# Fitting a nanobody to an acetyltransferase helix

An arginine projected from a helix on the target, a GNAT family acetyltransferase from Bacillales, and the starting nanobody met it with both an aromatic ring and acidic side chains. All structures and binding outcomes described here were computed, not measured.

Target sequence: MEVISIQDHLEICRFDKSDIQGLIDLSESVGWDYDRSEIVTVLESGAIYGHKNVTGTIVSSAAIITYNSYIASIGMVIVNPSYRGIGLAKEVTKRCMDSTAQHTKVMLISTDEGKPLYER

Starting nanobody: QVKLEESGGGLVQAGGSLRLSCAASGSIDRIAFLGWFRQAPGKEREFVADIGWNYGTTYYADSVKGRFTIYRDNYKNTVYLQMNSLKPEDTAVYYCNAELINSPTQYWGQGTQVTVSS

Predicted structure:
Amino acid sequence: MEVISIQDHLEICRFDKSDIQGLIDLSESVGWDYDRSEIVTVLESGAIYGHKNVTGTIVSSAAIITYNSYIASIGMVIVNPSYRGIGLAKEVTKRCMDSTAQHTKVMLISTDEGKPLYER
Amino acid sequence: QVKLEESGGGLVQAGGSLRLSCAASGSIDRIAFLGWFRQAPGKEREFVADIGWNYGTTYYADSVKGRFTIYRDNYKNTVYLQMNSLKPEDTAVYYCNAELINSPTQYWGQGTQVTVSS
């Protein structure tokens, strides 16, 4: 391998309860402090997608909660600061949208630092 | 319930090609993504590629981009994984996987062996 980039080995994932600590760690990397019960609630109400690097560290996330076939919301959009600028937020947000029915209206939940991170 | 039936595995020399198929049946209207994972001996199962039911968006692991193509038959509930430029490190059992809309439930196929000899 003549050029090595950490980002070349990022894999999109759907997270489950075994990933809760990694998601807490990701939130801390951007100055947030998600707790376990918040993440469990989202995992039970929807799905969380993101990227892991080659060591299994979670470096991005986006969550979608589907209320019915017509309405869903996207939140918890985080990218580890060291992995920004390579399109991860856009990709995981797109994954969330693709997980819904074609006519579902998707609302975006902005964060203090997430306003302009993704487009609805 | 969704049932997944895989086919197309086999033995191929490095640089060769194979095409995997996965036929889905049952509650297929609830599928959000259908695709492939693989597991080599002694390794954890890893994502390879899948395709979304909405607009047909494809997703690939970085290790297979440019070599593998996932696509579906518009008239069948079948996805194909065209694997070109195969390498010995692609040797694994390949599992079809269905992820459902708004459900933690996933469905898996039985697996099909792909062996790439040098």

Numbering runs sequentially along each chain, without an antibody scheme. That arginine was the target's R95, which lay against binder F33 and Y59 and formed salt bridges with binder D50 and E99. The site extended along the helix, into the loop after it, and across to strands carrying target I12, R14 and Y49.

Each trial mutated the best nanobody so far, called the template, and was judged against it.

## The helix face and its edges

Trial 1 made F33H+T57D. In the binder's first recognition loop, CDR1, F33 rested on target R95, D98 and S99, while T57 in CDR2 hydrogen-bonded to target K94 and D98. Against the template, the variant was at a large predicted disadvantage. It had no reliable bound pose. A more polar ring and an acid beside target D98 were both plausible causes.

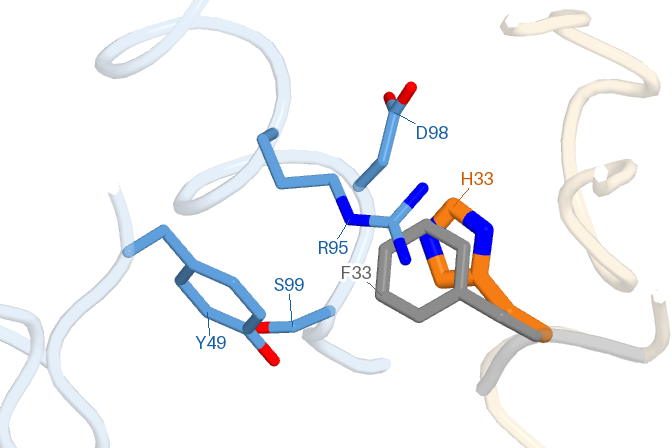
F33H laid onto the template's pose, with the old side chain gray, the new one orange, and target Y49, R95, D98 and S99 blue. Here and below, any dashes link polar atoms that lie close in one sampled model; the text counts only contacts that most of the models share.

Trial 2 tested F33Y, adding a hydroxyl to the ring lying over target R95, D98 and S99. The prediction was a far less potent binder. The nanobody could not be placed with confidence, which suggested little tolerance for extra length or polarity here.

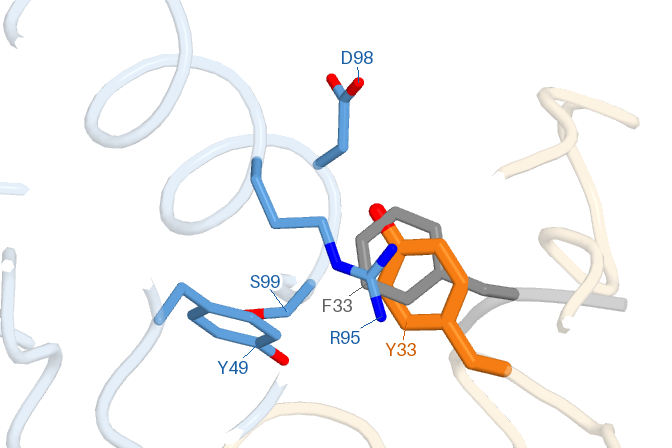
F33Y beside target Y49, R95, D98 and S99.

Trial 3 brought N54D+T57I, both in CDR2. N54 only grazed target T100 and Q102, whereas T57 bonded to target K94 and D98. The pair badly hurt predicted binding, and no convincing complex emerged. Isoleucine lacks threonine's hydroxyl, and aspartate may have disliked the backbone oxygens near the helix end, but their effects could not be separated.

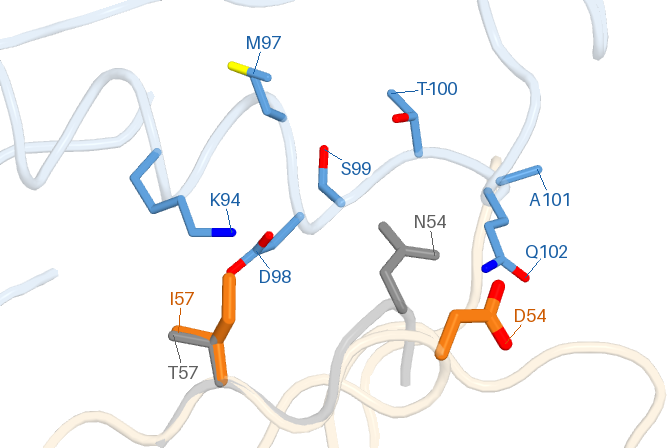
N54D+T57I laid onto the template's pose, near target K94, D98, T100 and Q102.

Trial 4 moved to CDR3 with E99D+P104E. Binder E99 formed salt bridges with target R14 and R95 and a hydrogen bond with target Y49; P104 brushed that same R14. The computed verdict was a much worse binder, with no dependable pose. Aspartate kept the charge but may have been too short to span the arginines, and losing proline could also have loosened the loop.

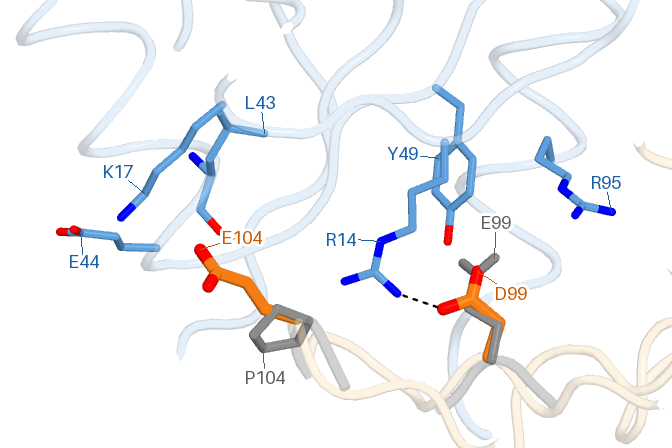
E99D+P104E with target residues including R14, Y49 and R95.

Trial 5 combined R30S+N54Y. R30 in CDR1 had no lasting contact with the target, and N54 skimmed target T100 and Q102. The predicted advantage went heavily to the template. Neither new residue made a steady contact, while binder F47 lost its packing against target I12 and binder E99 its packing against target Y49. Nothing at the mutated sites explained those losses.

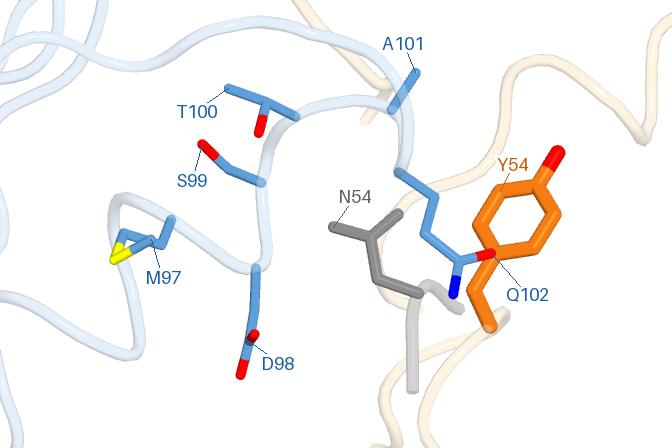
N54Y beside the target stretch from M97 to Q102.

Trial 6 made F33D+Y59F, changing the rings that met target R95. Y59 in CDR2 also leaned on target I12 and hydrogen-bonded to target D98. The mutations were expected to weaken binding greatly. The pose was uncertain, and trading F33's broad surface for an acid near target D98 seemed a likely cause, though it was not isolated.

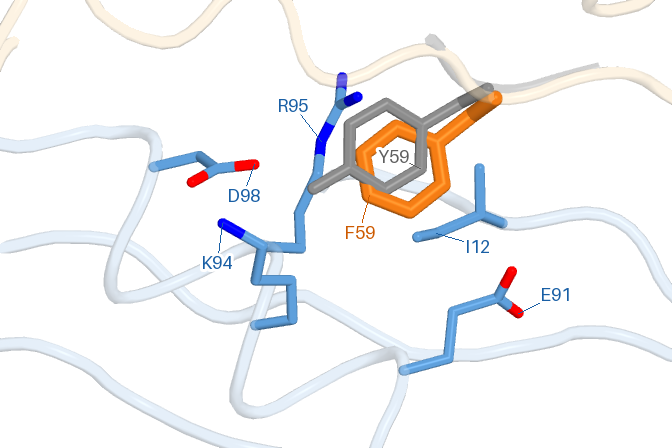
Y59F laid onto the template's pose, with target I12, E91, K94, R95 and D98.

Trial 7 turned to F33G+T57V, replacing the ring over target R95 and the threonine bonded to target K94 and D98. Modelled binding suffered severely, leaving no trustworthy pose. Glycine has no side chain to pack, and valine mimics threonine's shape without its hydroxyl, so either loss could have mattered.

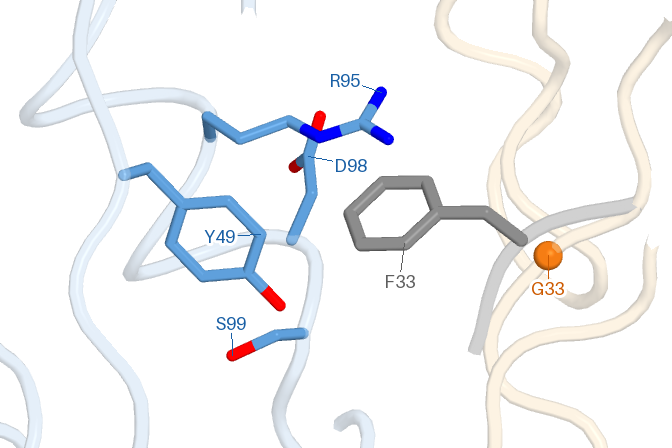
F33G laid onto the template's pose, with target Y49, R95, D98 and S99.

## CDR2 along the helix and adjoining loop

Trial 8 tested N54R, at the asparagine that just reached target T100 and Q102. The variant came out as a better predicted binder. R54 hydrogen-bonded to target T100 and the backbone of target A101, Q102 and T104, also lying against A101 and Q102. Binder Y55 gained contact with target M97, and binder D62 with target H9. Arginine's reach and hydrogen-bond donors probably suited the loop's exposed carbonyls. This variant became the template.

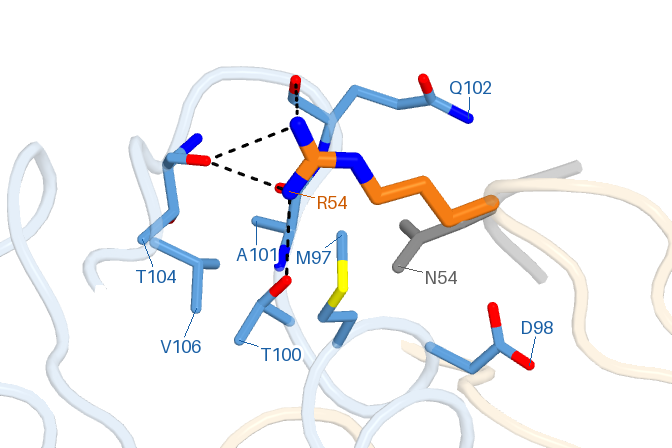
N54R with target residues including T100, A101, Q102 and T104.

Trial 9 made T57S+Y59F. Both old residues hydrogen-bonded to target D98. T57 also touched target K94, while Y59 covered target I12, E91 and R95 and bonded to R95's backbone. Against the template, the variant had the predicted advantage.

S57 kept the bond to target D98. F59 gave up tyrosine's hydrogen bonds but extended its packing to target K94, and the backbones of binder R54 and Y55 now bonded to target D98. Trimming the side chains may have let CDR2 settle more snugly, although neither mutation could be credited alone. Both were carried forward with N54R.

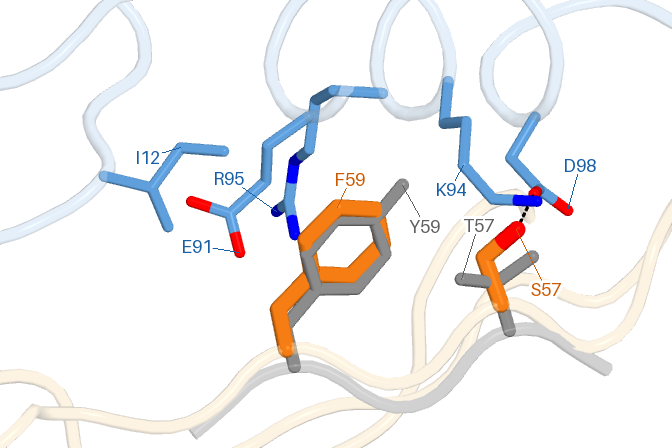
T57S+Y59F against target I12, E91, K94, R95 and D98.

## CDR3 and the rim of the site

Trial 10 introduced Q106R at a CDR3 position with no stable target contact. It left the binder about equally potent in the prediction. R106 sat near the like-charged target R95, which offered no obvious benefit, and the template was kept.

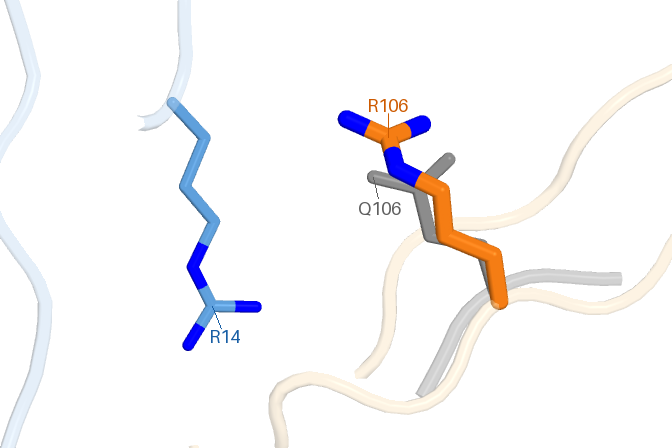
Q106R with target R14.

Trial 11 took up R54N+P104T. R54 was bonded into the target loop from T100 to T104, and binder P104 lightly touched target R14. Predicted binding fell sharply, and no reliable pose remained. Undoing the arginine's network was a reasonable explanation given trial 8, though the threonine may have contributed.

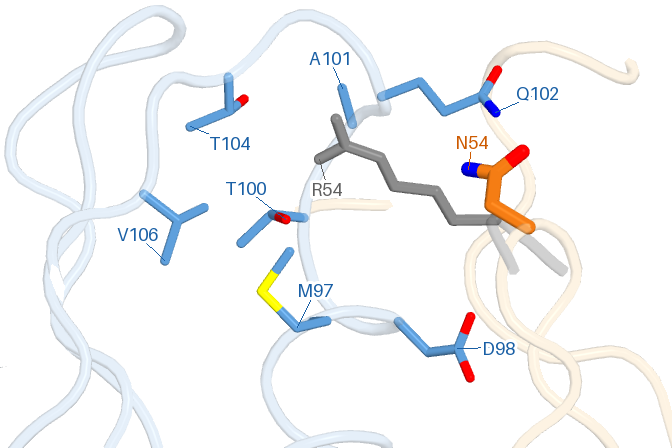
R54N with target residues including D98, T100, A101, Q102 and T104.

Trial 12 changed only that proline at the edge of target R14, with P104N. The computed assessment was a worse binder. N104 made the same glancing contact, so the contacts did not explain the drop. Proline's rigidity may have helped hold CDR3 in shape.

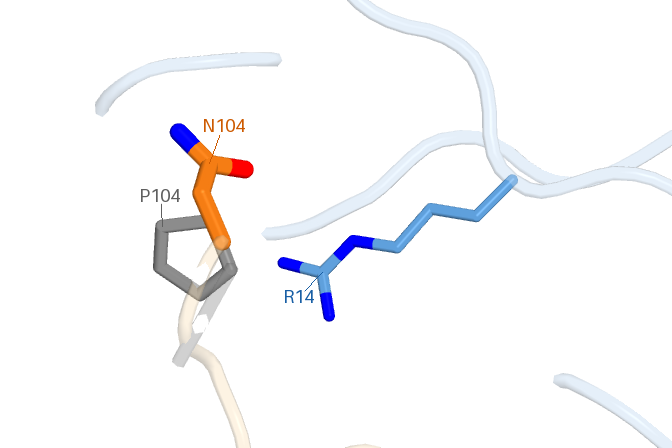
P104N beside target R14.

## CDR1 at the helix end

Trial 13 made A32V, enlarging the alanine that sat against target S99. The prediction favored the template by a wide margin. V32 still touched S99, so no lost contact accounted for the result. A branched side chain may simply have been too bulky for this close approach.

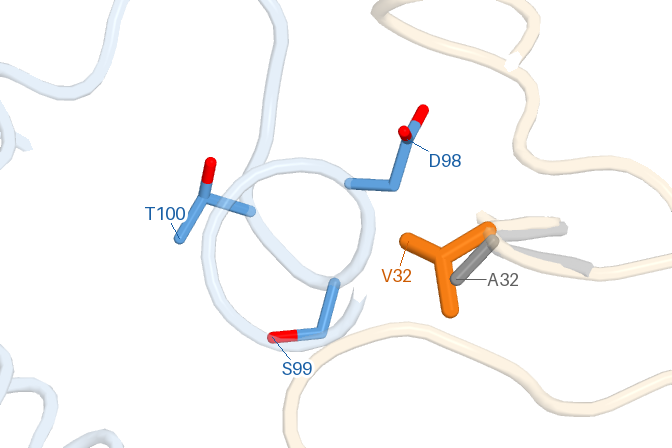
A32V beside target D98, S99 and T100.

Trial 14 tried F33L at the ring covering target R95, D98 and S99. The mutation was predicted to make the binder much less potent, and its placement became uncertain. Since leucine is also hydrophobic, the site seemed to need phenylalanine's particular size and flat face.

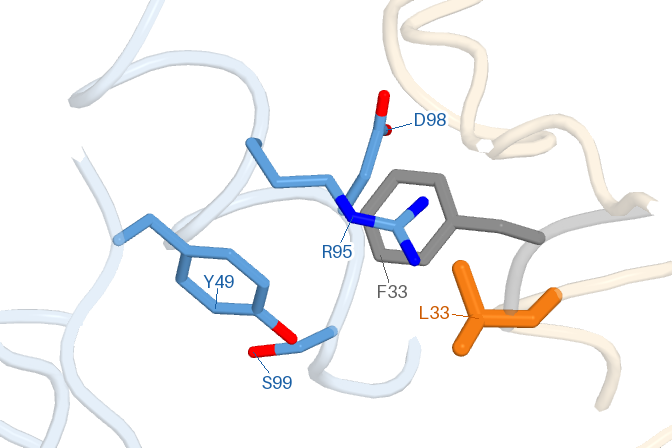
F33L beside target Y49, R95, D98 and S99.

## Around target K94 and D98

Trial 15 paired F59H+I101L. F59 lay across target I12, E91, K94 and R95, and I101 in CDR3 touched target T100 and A101. Together the mutations greatly harmed predicted binding. The pose shifted: H59 retained only target I12, L101 added target S99, and binder F47 left target E11 and I12. New contacts elsewhere did not compensate. The smaller, polar histidine may have covered the helix poorly, though leucine could also have driven the shift.

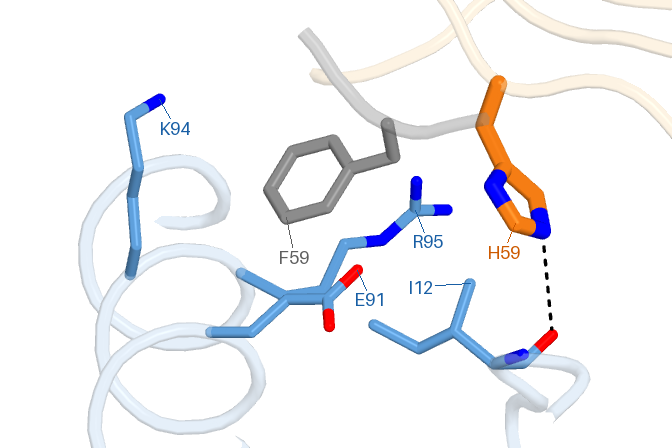
F59H with target I12, E91, K94 and R95.

Trial 16 made R54Y+F59Y, replacing the arginine bonded to the target loop and the ring spanning target I12 and the helix. The result was a far poorer predicted binder. Y54 merely brushed target Q102. Y59 regained its bond to target D98 but lost target E91 and K94, and binder F47 lost its strand contacts. Tyrosine at 54 probably could not reproduce arginine's bonding, although both mutations may have had a cost.

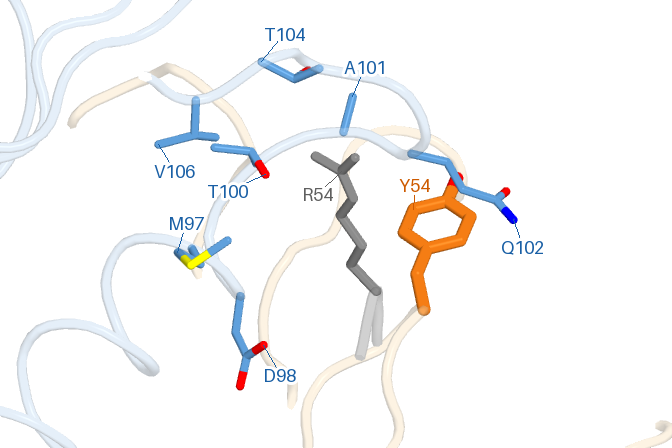
R54Y with target residues including T100, A101, Q102 and T104.

Trial 17 tested S57R at the serine hydrogen-bonded to target D98. In predicted binding, the template finished far ahead. R57 formed a salt bridge with D98 but also approached the positive target K94. The backbone bonds from binder R54 and Y55 to target D98 disappeared, as did binder F47's contact with target E11. Bulk and repulsion apparently outweighed the new charge pair.

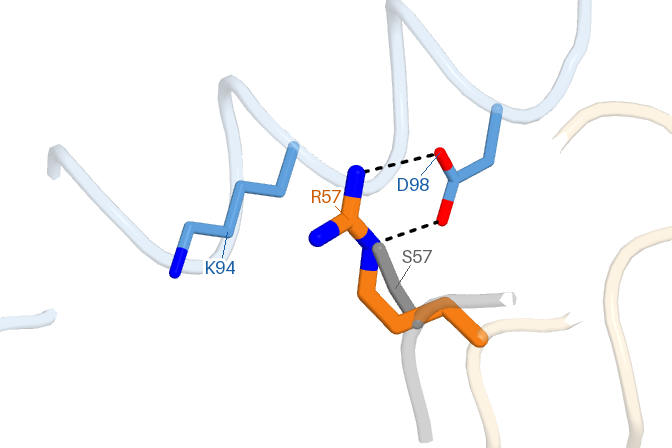
S57R with target K94 and D98.

Trial 18 combined F33L+Y55F. F33 covered target R95, D98 and S99, while Y55 rested on target M97 and D98 and bonded to D98 through its backbone. The pair was expected to leave the binder far weaker, and it gave no credible pose. Because F33L had done the same alone, this revealed little about Y55's hydroxyl.

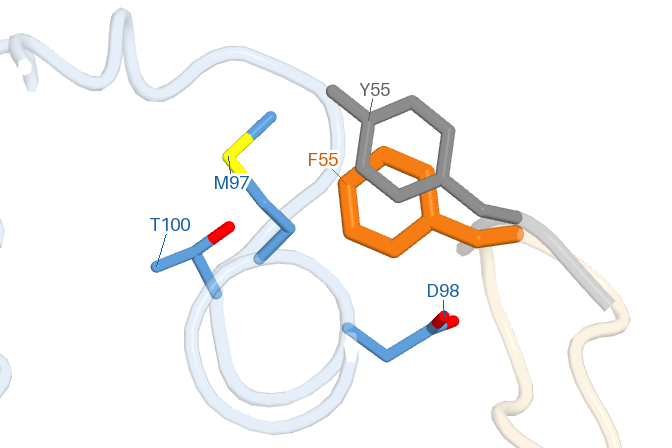
Y55F laid onto the template's pose, with target M97, D98 and T100.

Trial 19 brought G56P to a CDR2 glycine in faint contact with target D98. Computed binding dropped steeply, with no well-defined complex. Proline restricts the backbone and removes its amide hydrogen, so it may have distorted the turn that presented neighboring residues to target D98.

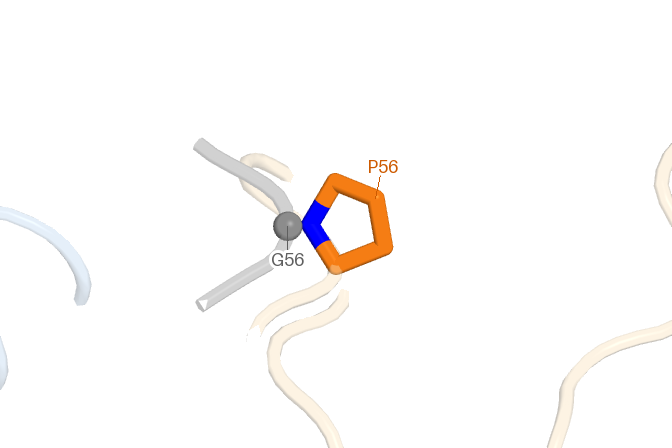
G56P in the binder, with no target residue close enough to be drawn.

## What this target wants from a binder

The best design came from trial 9 and carried N54R+T57S+Y59F. It was predicted to bind far better than the starting nanobody, with a confidently modelled interface.

Final nanobody: QVKLEESGGGLVQAGGSLRLSCAASGSIDRIAFLGWFRQAPGKEREFVADIGWRYGSTFYADSVKGRFTIYRDNYKNTVYLQMNSLKPEDTAVYYCNAELINSPTQYWGQGTQVTVSS

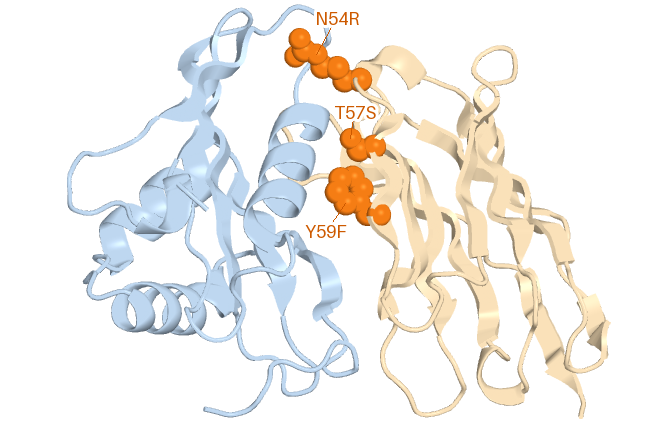
The final complex, with the target pale blue, the binder pale orange and the side chains that differ from the start as orange spheres.

The predictions favored phenylalanine at binder positions 33 and 59, both against target R95, with the acids D50 and E99 pairing with its charge. Binder E99 also reached target R14 and Y49. Framework F47 covered target E11 and I12, and several weaker predicted binders had lost some or all of that packing.

In CDR2, they favored arginine at 54 to bond with the target loop, and a compact arrangement around target D98: Y55's backbone, glycine at 56 and a small hydroxyl side chain at 57. The support for S57 and F59 came from their joint introduction.

The changes to avoid, by these predictions, were tyrosine or leucine at binder position 33, added bulk at 32, proline at 56, a long positive side chain at 57 and loss of the proline at 104. Overall, the modelled target preferred flat rings and small residues against its helix, with a long hydrogen-bond donor reaching the loop beyond.